Researcher: A tryptophan sits amid the binding site of this cyclophilin-like fold protein from an uncultured Cohaesibacter species.

The target sequence is: MANETRITLTVRDAVINAVLDDSSTSGDLLSRLPLTLDLQGYEFDFCGVMPVALAYDESEATVGWKDGDIAFGPGANWFTILYGGQEQSGSSGPLVKFGRITDPLSRLDQLPRSISVTINRAD

The starting design, a helical minibinder of 82 residues, is: SSKEKLQKLAFEVHGELGINDAMFFAVKAAELLKKMEEKGKSEEEIEKVLEEAAELFIEAVKDGDEEALELLDVIEEIVVGN

Computed backbone of the complex, before any changes:
């Protein structure tokens, strides 16, 4: 049975709840927590560079996302939180979706455009 | 390094065109970088090619060129050959 692991994304004093799936990508990220990443806000996502590439199954790098997805971008080693634009998401560029935000996405709208995010297990 | 240059260029594409086109560029550029390394191209040559590829890709997408998605494949053929 698939199990989700609860994590938190802490930006200064805001704590945003999320879950990771049971993929190898999720397991790799969990093994590196706690992890602090600098993310830049764009039209549809907050995106930053992972210090090392996360493991992934090539078949899981697919085009498209749903708003709220947490994904790894191979090629550029991106960690991204996708908060918009799912209707435009099926055109190009594969992402490995391995988690999702579980709080209302409007909480991401309140963040500044440049953030330092600490990712940790919620347990 | 050439990988650091690729990441910088991918973020430039991200800022100009958004995540969809940036991810497409990043994946194609990583393949191109790998093939140039396999052909023994210098780090300086690889970075120059990647820089030109990013510039041309951004321009083509902004101009609405329907062949923009094929551009990196064309550059690969020119640089590493068949």

How do they meet?

Modeller: Binder helices 1 and 2 gather around that tryptophan, the target's W78, and reach the neighbouring strands and loops. Every structure and outcome here comes from computation, not from an assay. Each step is compared with the baseline, the best design so far.

Researcher: Does Q7F/V27M improve or worsen predicted binding?

Modeller: It worsens it. On helix 1, F7 touches target V49, A76 and N77 but cannot keep glutamine's hydrogen bond to the A76 backbone. On helix 2, M27 meets target P94 as valine does. The lost bond may matter, though neither change is isolated.

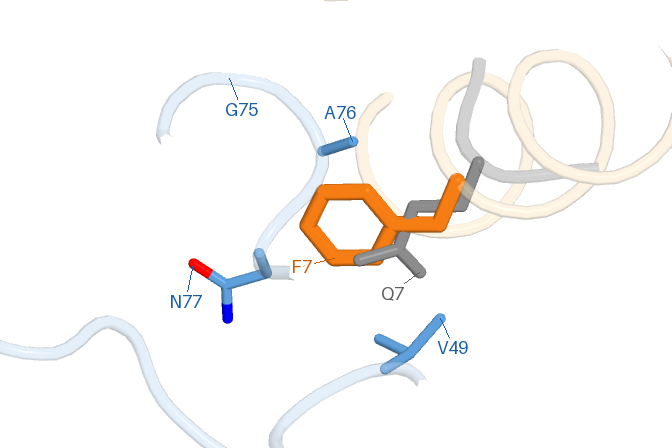
Q7F near target V49, A76 and N77, with the old side chain gray, the new one orange and target residues blue. These views use one predicted model apiece and draw its polar contacts as dashes; the text counts only contacts that most of the models share.

Researcher: Is N20E likely to reinforce the interaction?

Modeller: Yes, it is predicted to, and it enters the baseline. Position 20, on helix 2, stays against target W65 but trades a hydrogen bond to the Q88 backbone for bonds to the G90 and S91 backbone, also touching S89 and S92. Glutamate's longer reach and carboxylate probably suit this loop.

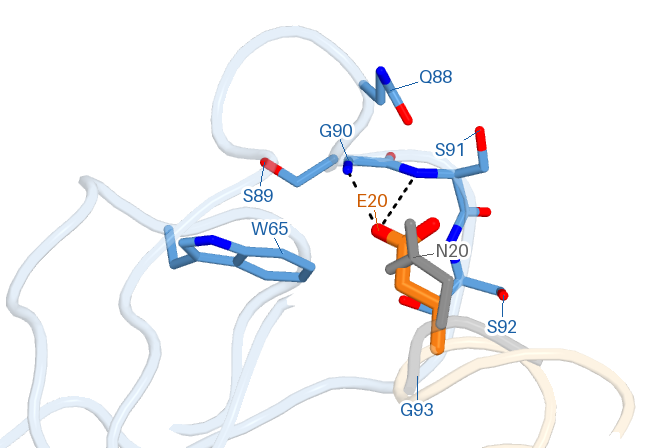
N20E beside target W65 and residues Q88 to G93.

Researcher: Is the modelled effect of A26Y/V27H on affinity positive, negative or null?

Modeller: Strongly negative. On helix 2, Y26 bonds to the target's G75 backbone and H27 meets P94. However, binder Q7 swaps its bonds to target A76 and W78 for G75, and binder A10 leaves W78. The added bulk may displace helix 1.

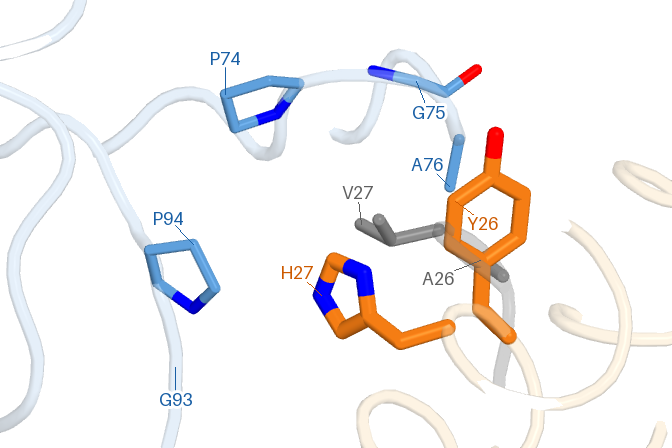
A26Y/V27H near target G75, A76 and P94.

Researcher: Does D21L/L69K help or hurt binding?

Modeller: It helps in the prediction, and both changes carry forward. On helix 4, K69 hydrogen-bonds to target S92, where leucine has no stable contact. Position 21 on helix 2 only grazes S92 before and after, while binder E20 and F24 engage that loop more. Lysine's long polar side chain is a plausible cause, but the credit cannot be divided.

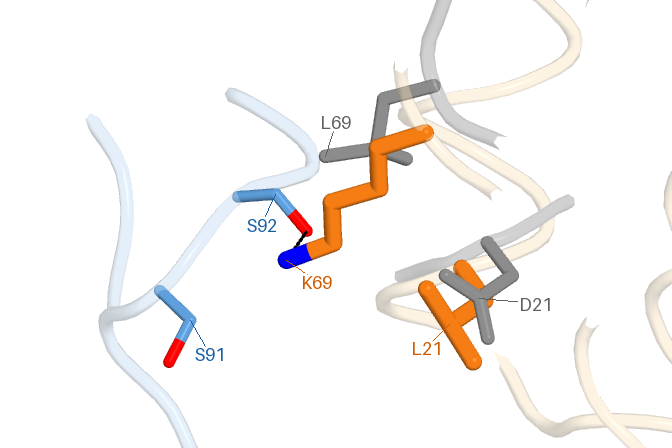
D21L/L69K beside target S91 and S92.

Researcher: Is F11H expected to strengthen the interaction?

Modeller: No, to undermine it. F11 on helix 1 covers the target's strand residues C47, G48, V49 and W78. Histidine hydrogen-bonds to Y42 and W78 but gives up the rest of that patch, which seems to prefer nonpolar cover.

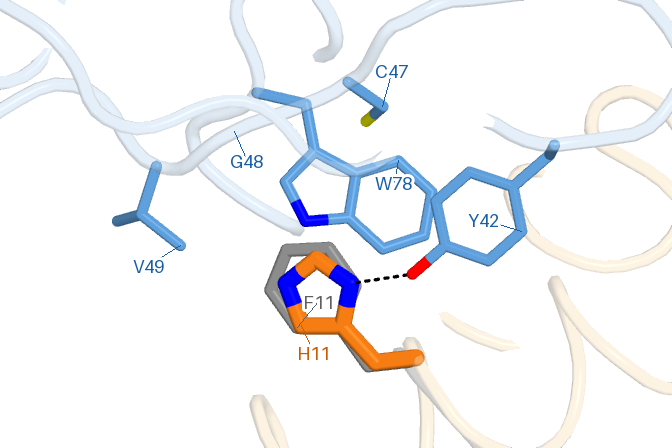
F11H among target Y42, C47, G48, V49 and W78.

Researcher: Which way does A10W/H14F move computed affinity?

Modeller: Sharply down. In the baseline, both helix 1 residues touch target W78, and H14 also meets Y42 and C47 and hydrogen-bonds to D45. The variant cannot be placed reliably, so there are no new contacts to interpret.

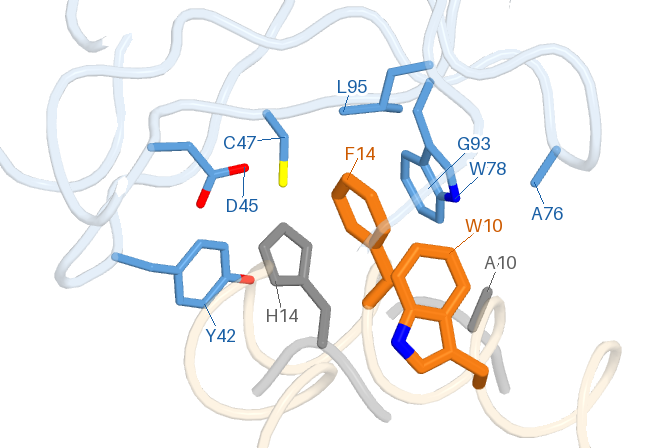
A10W/H14F near target Y42, D45, C47 and W78.

Researcher: Does H14F alone improve or worsen predicted binding?

Modeller: It worsens it greatly, again leaving the binder's placement uncertain, so this change is damaging even without A10W. Phenylalanine is larger and cannot hydrogen-bond, which may be a poor match for the polar surroundings of target D45 and Y42.

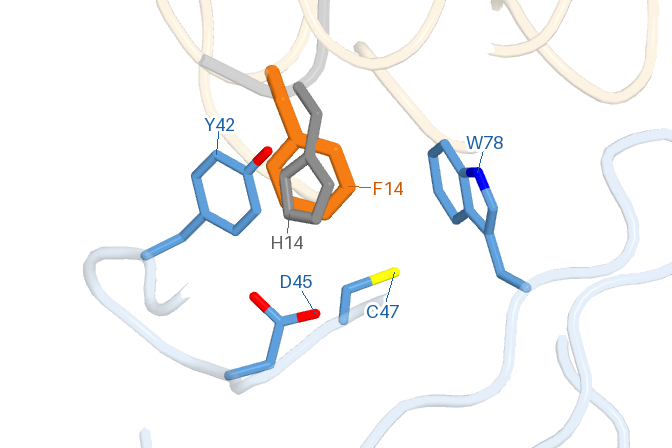
H14F beside target Y42, D45, C47 and W78.

Researcher: Is the interaction likely to be reinforced by I19M?

Modeller: No, it is predicted to be much weaker. I19 on helix 2 nestles among target D45, W65, W78 and L82. Methionine leaves L82 and reaches C47, T80 and L95. The contacts alone don't explain the drop; perhaps branched isoleucine fits better than a long, flexible chain.

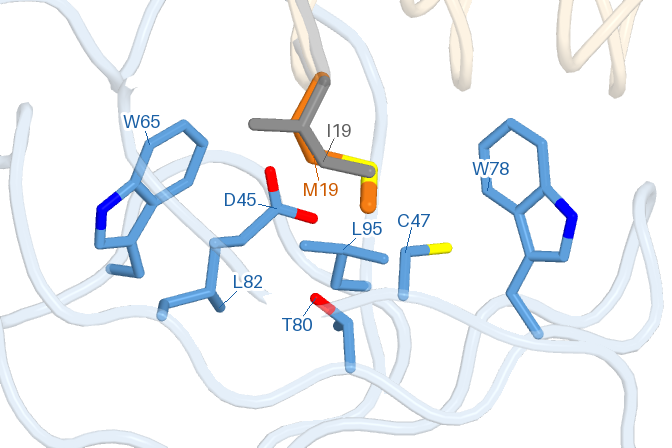
I19M among target W65, W78, T80, L82 and L95.

Researcher: Is the expected effect of Q7D/I19A positive, negative or null?

Modeller: Very negative. D7 loses glutamine's hold on target V49 and A76, and A19 only skims the pocket that isoleucine fills. Binder E20 and F24 also lose contacts around target S92. Both replacements are probably too short, though their shares are unknown.

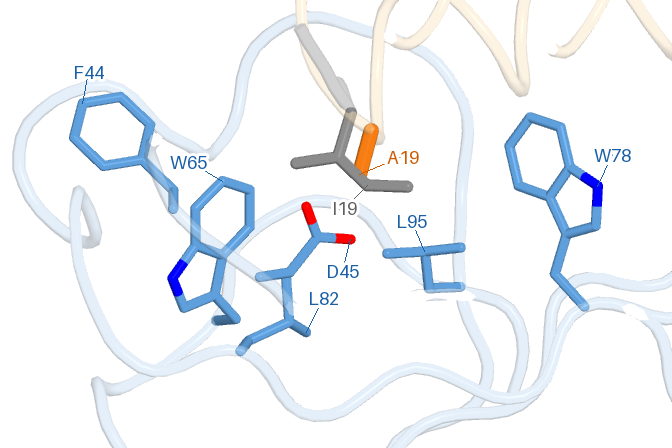
I19A near target D45, W65, W78, L82 and L95.

Researcher: Can you tell me whether H14E/M23T improves or worsens binding?

Modeller: It improves predicted binding, and the pair joins the baseline. On helix 2, T23 loses methionine's contact with target G73, keeps W78, G93 and L95, and adds a hydrogen bond to the G93 backbone. E14 retains target Y42 but leaves C47 and W78, and replaces the bond to D45 with a nearby like charge. Binder K3, L6 and Q7 gain contacts at target G75 and A76. The gains may outweigh the repulsion, but neither change is tested alone.

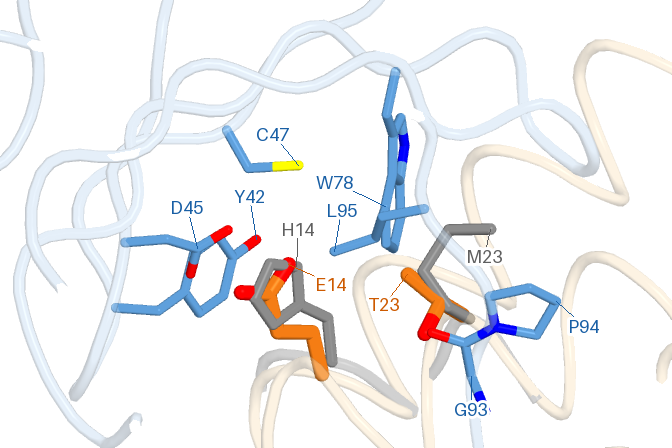
H14E/M23T near target Y42, D45, W78, G93 and L95.

Researcher: Is F11E/E20A likely to reinforce the interaction?

Modeller: No, the prediction is far weaker, with no dependable bound arrangement. The pair presumably hurts by putting a charge on the target's nonpolar patch around V49 and removing the carboxylate that holds the loop from G90 to S92.

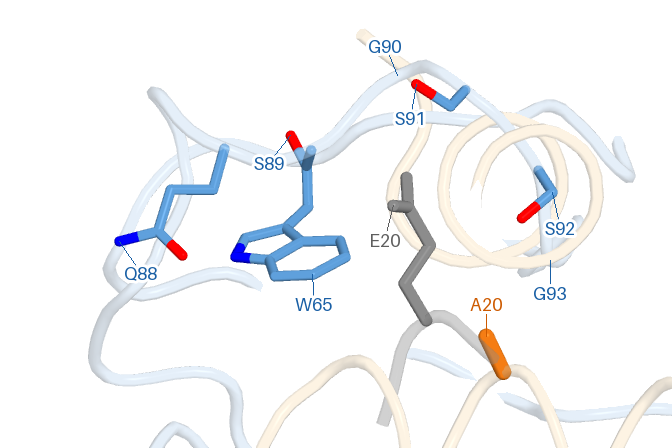
E20A, overlaid on the baseline pose, near target W65 and residues Q88 to G93.

Researcher: What sign does the computed effect of F11P have?

Modeller: Negative, and the effect is large. The binder has no reliable placement. Proline removes the ring lying against target Y42, V49 and W78, and probably distorts helix 1 too.

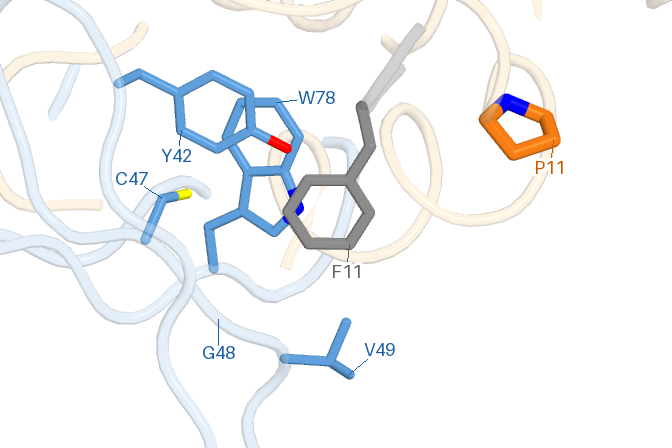
F11P, overlaid on the baseline pose, near target Y42, C47, V49 and W78.

Researcher: Does Q7K/E14K make predicted binding better or worse?

Modeller: Much worse. K14 turns the like-charge pairing with target D45 into a salt bridge, but K7 loses the bond to the target's A76 backbone. Binder K3 also releases target G75, and binder I19 leaves target W78 and L82. An attractive charge pair apparently cannot offset those losses.

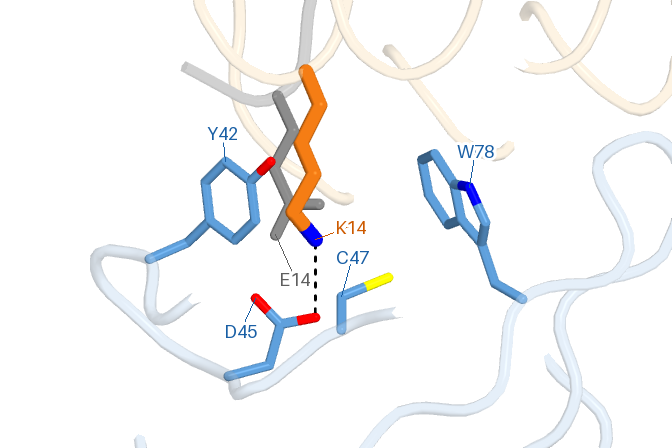
E14K beside target Y42, D45, C47 and W78.

Researcher: Should we expect E20P to strengthen the interaction?

Modeller: No, it is expected to weaken it. Proline still touches target W65 and S92 but loses glutamate's hydrogen bonds to the G90, S91 and S92 backbone. Binder K69 gains a bond to the target's S91 backbone, seemingly too little to compensate.

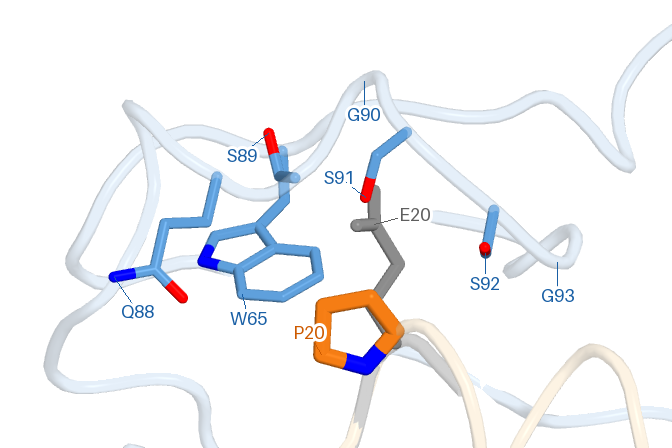
E20P beside target W65 and residues Q88 to G93.

Researcher: Is E20D/A22L positive, negative or null for modelled affinity?

Modeller: Strongly negative, and no trustworthy complex emerges. Aspartate keeps the charge but may fall short of the target loop, while leucine may crowd target W78, where the small A22 of helix 2 rests. Either could be responsible.

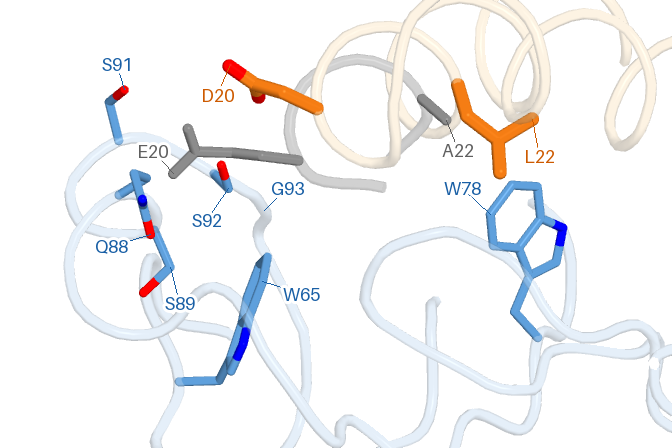
E20D/A22L near target W65, W78, S91 and S92.

Researcher: Does L6R/L21K improve or worsen binding?

Modeller: It greatly worsens predicted binding. On helix 1, R6 trades leucine's contact with target A76 for a hydrogen bond to the G75 backbone, while binder K3 loses its own bond there. K21 merely brushes target S91 and S92. These modest shifts don't explain so large a drop.

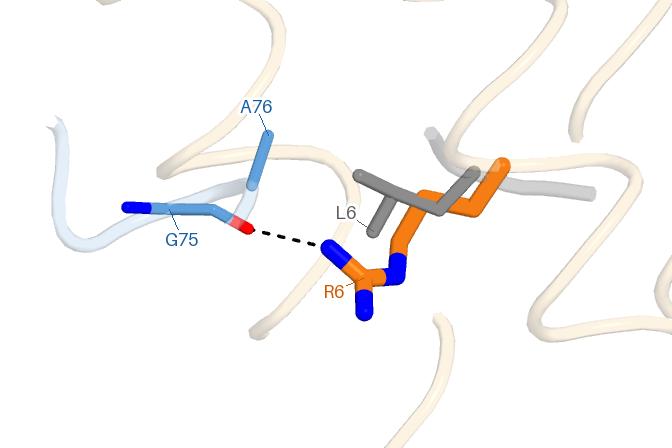
L6R beside target G75 and A76.

Researcher: Is F24Q likely to reinforce the interaction?

Modeller: No, it is predicted to undermine it severely. F24 on helix 2 leans on target S92, and glutamine hydrogen-bonds to it instead. The ring may support the local shape, but the contacts leave the size of the loss unexplained.

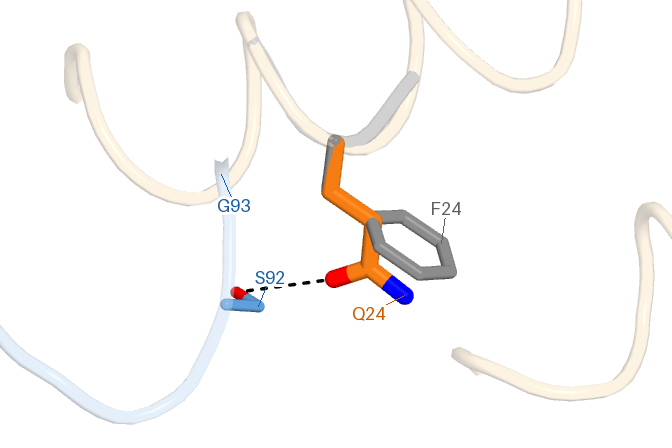
F24Q beside target S92 and G93.

Researcher: Is the combined effect of F11P/F24Q positive, negative or null?

Modeller: Strongly negative for computed affinity, as each change is alone. The rings facing the target's W78 patch and S92 are both gone, and the binder cannot be positioned with any certainty.

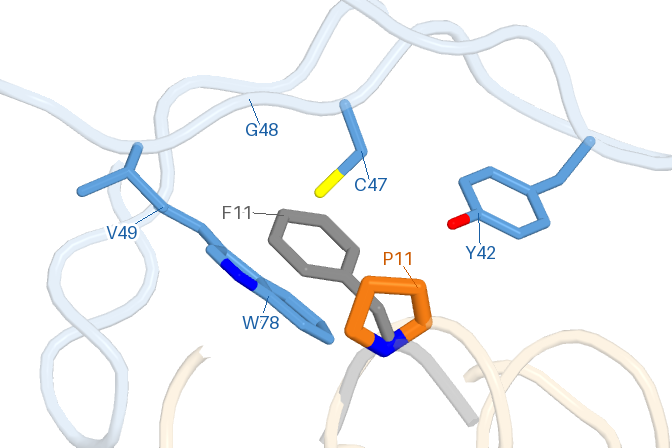
F11P, overlaid on the baseline pose, among target Y42, C47, G48, V49 and W78.

Researcher: Which design is best overall?

Modeller: The one carrying H14E/N20E/D21L/M23T/L69K. It is predicted to bind far better than the start, with a confidently modelled interface.

Its sequence is: SSKEKLQKLAFEVEGELGIELATFFAVKAAELLKKMEEKGKSEEEIEKVLEEAAELFIEAVKDGDEEAKELLDVIEEIVVGN

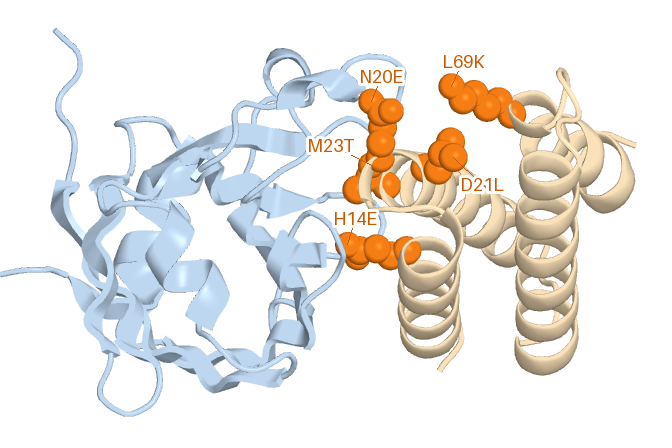
The whole final complex, with the target pale blue, the binder pale orange and side chains that differ from the start as orange spheres.

Researcher: What does this target want from a binder?

Modeller: The predictions favor nonpolar cover around target W78: an aromatic ring at binder position 11, a branched isoleucine at 19, and probably small residues at 10 and 22. They also favor hydrogen bonds to the target's loop backbone, most clearly from binder E20 to target G90 through S92, with binder F24 alongside. Binder Q7, T23 and K69 offer polar partners to target A76, G93 and S92 respectively, though their evidence comes from paired changes. Binder position 14 accommodates histidine, or glutamate together with T23, but not phenylalanine.

The predictions argue against proline at binder positions 11 and 20, resizing I19, and probably extra bulk at 26 and 27. They also discourage trading the binder's F11 or F24 for a polar side chain, even one that gains a hydrogen bond.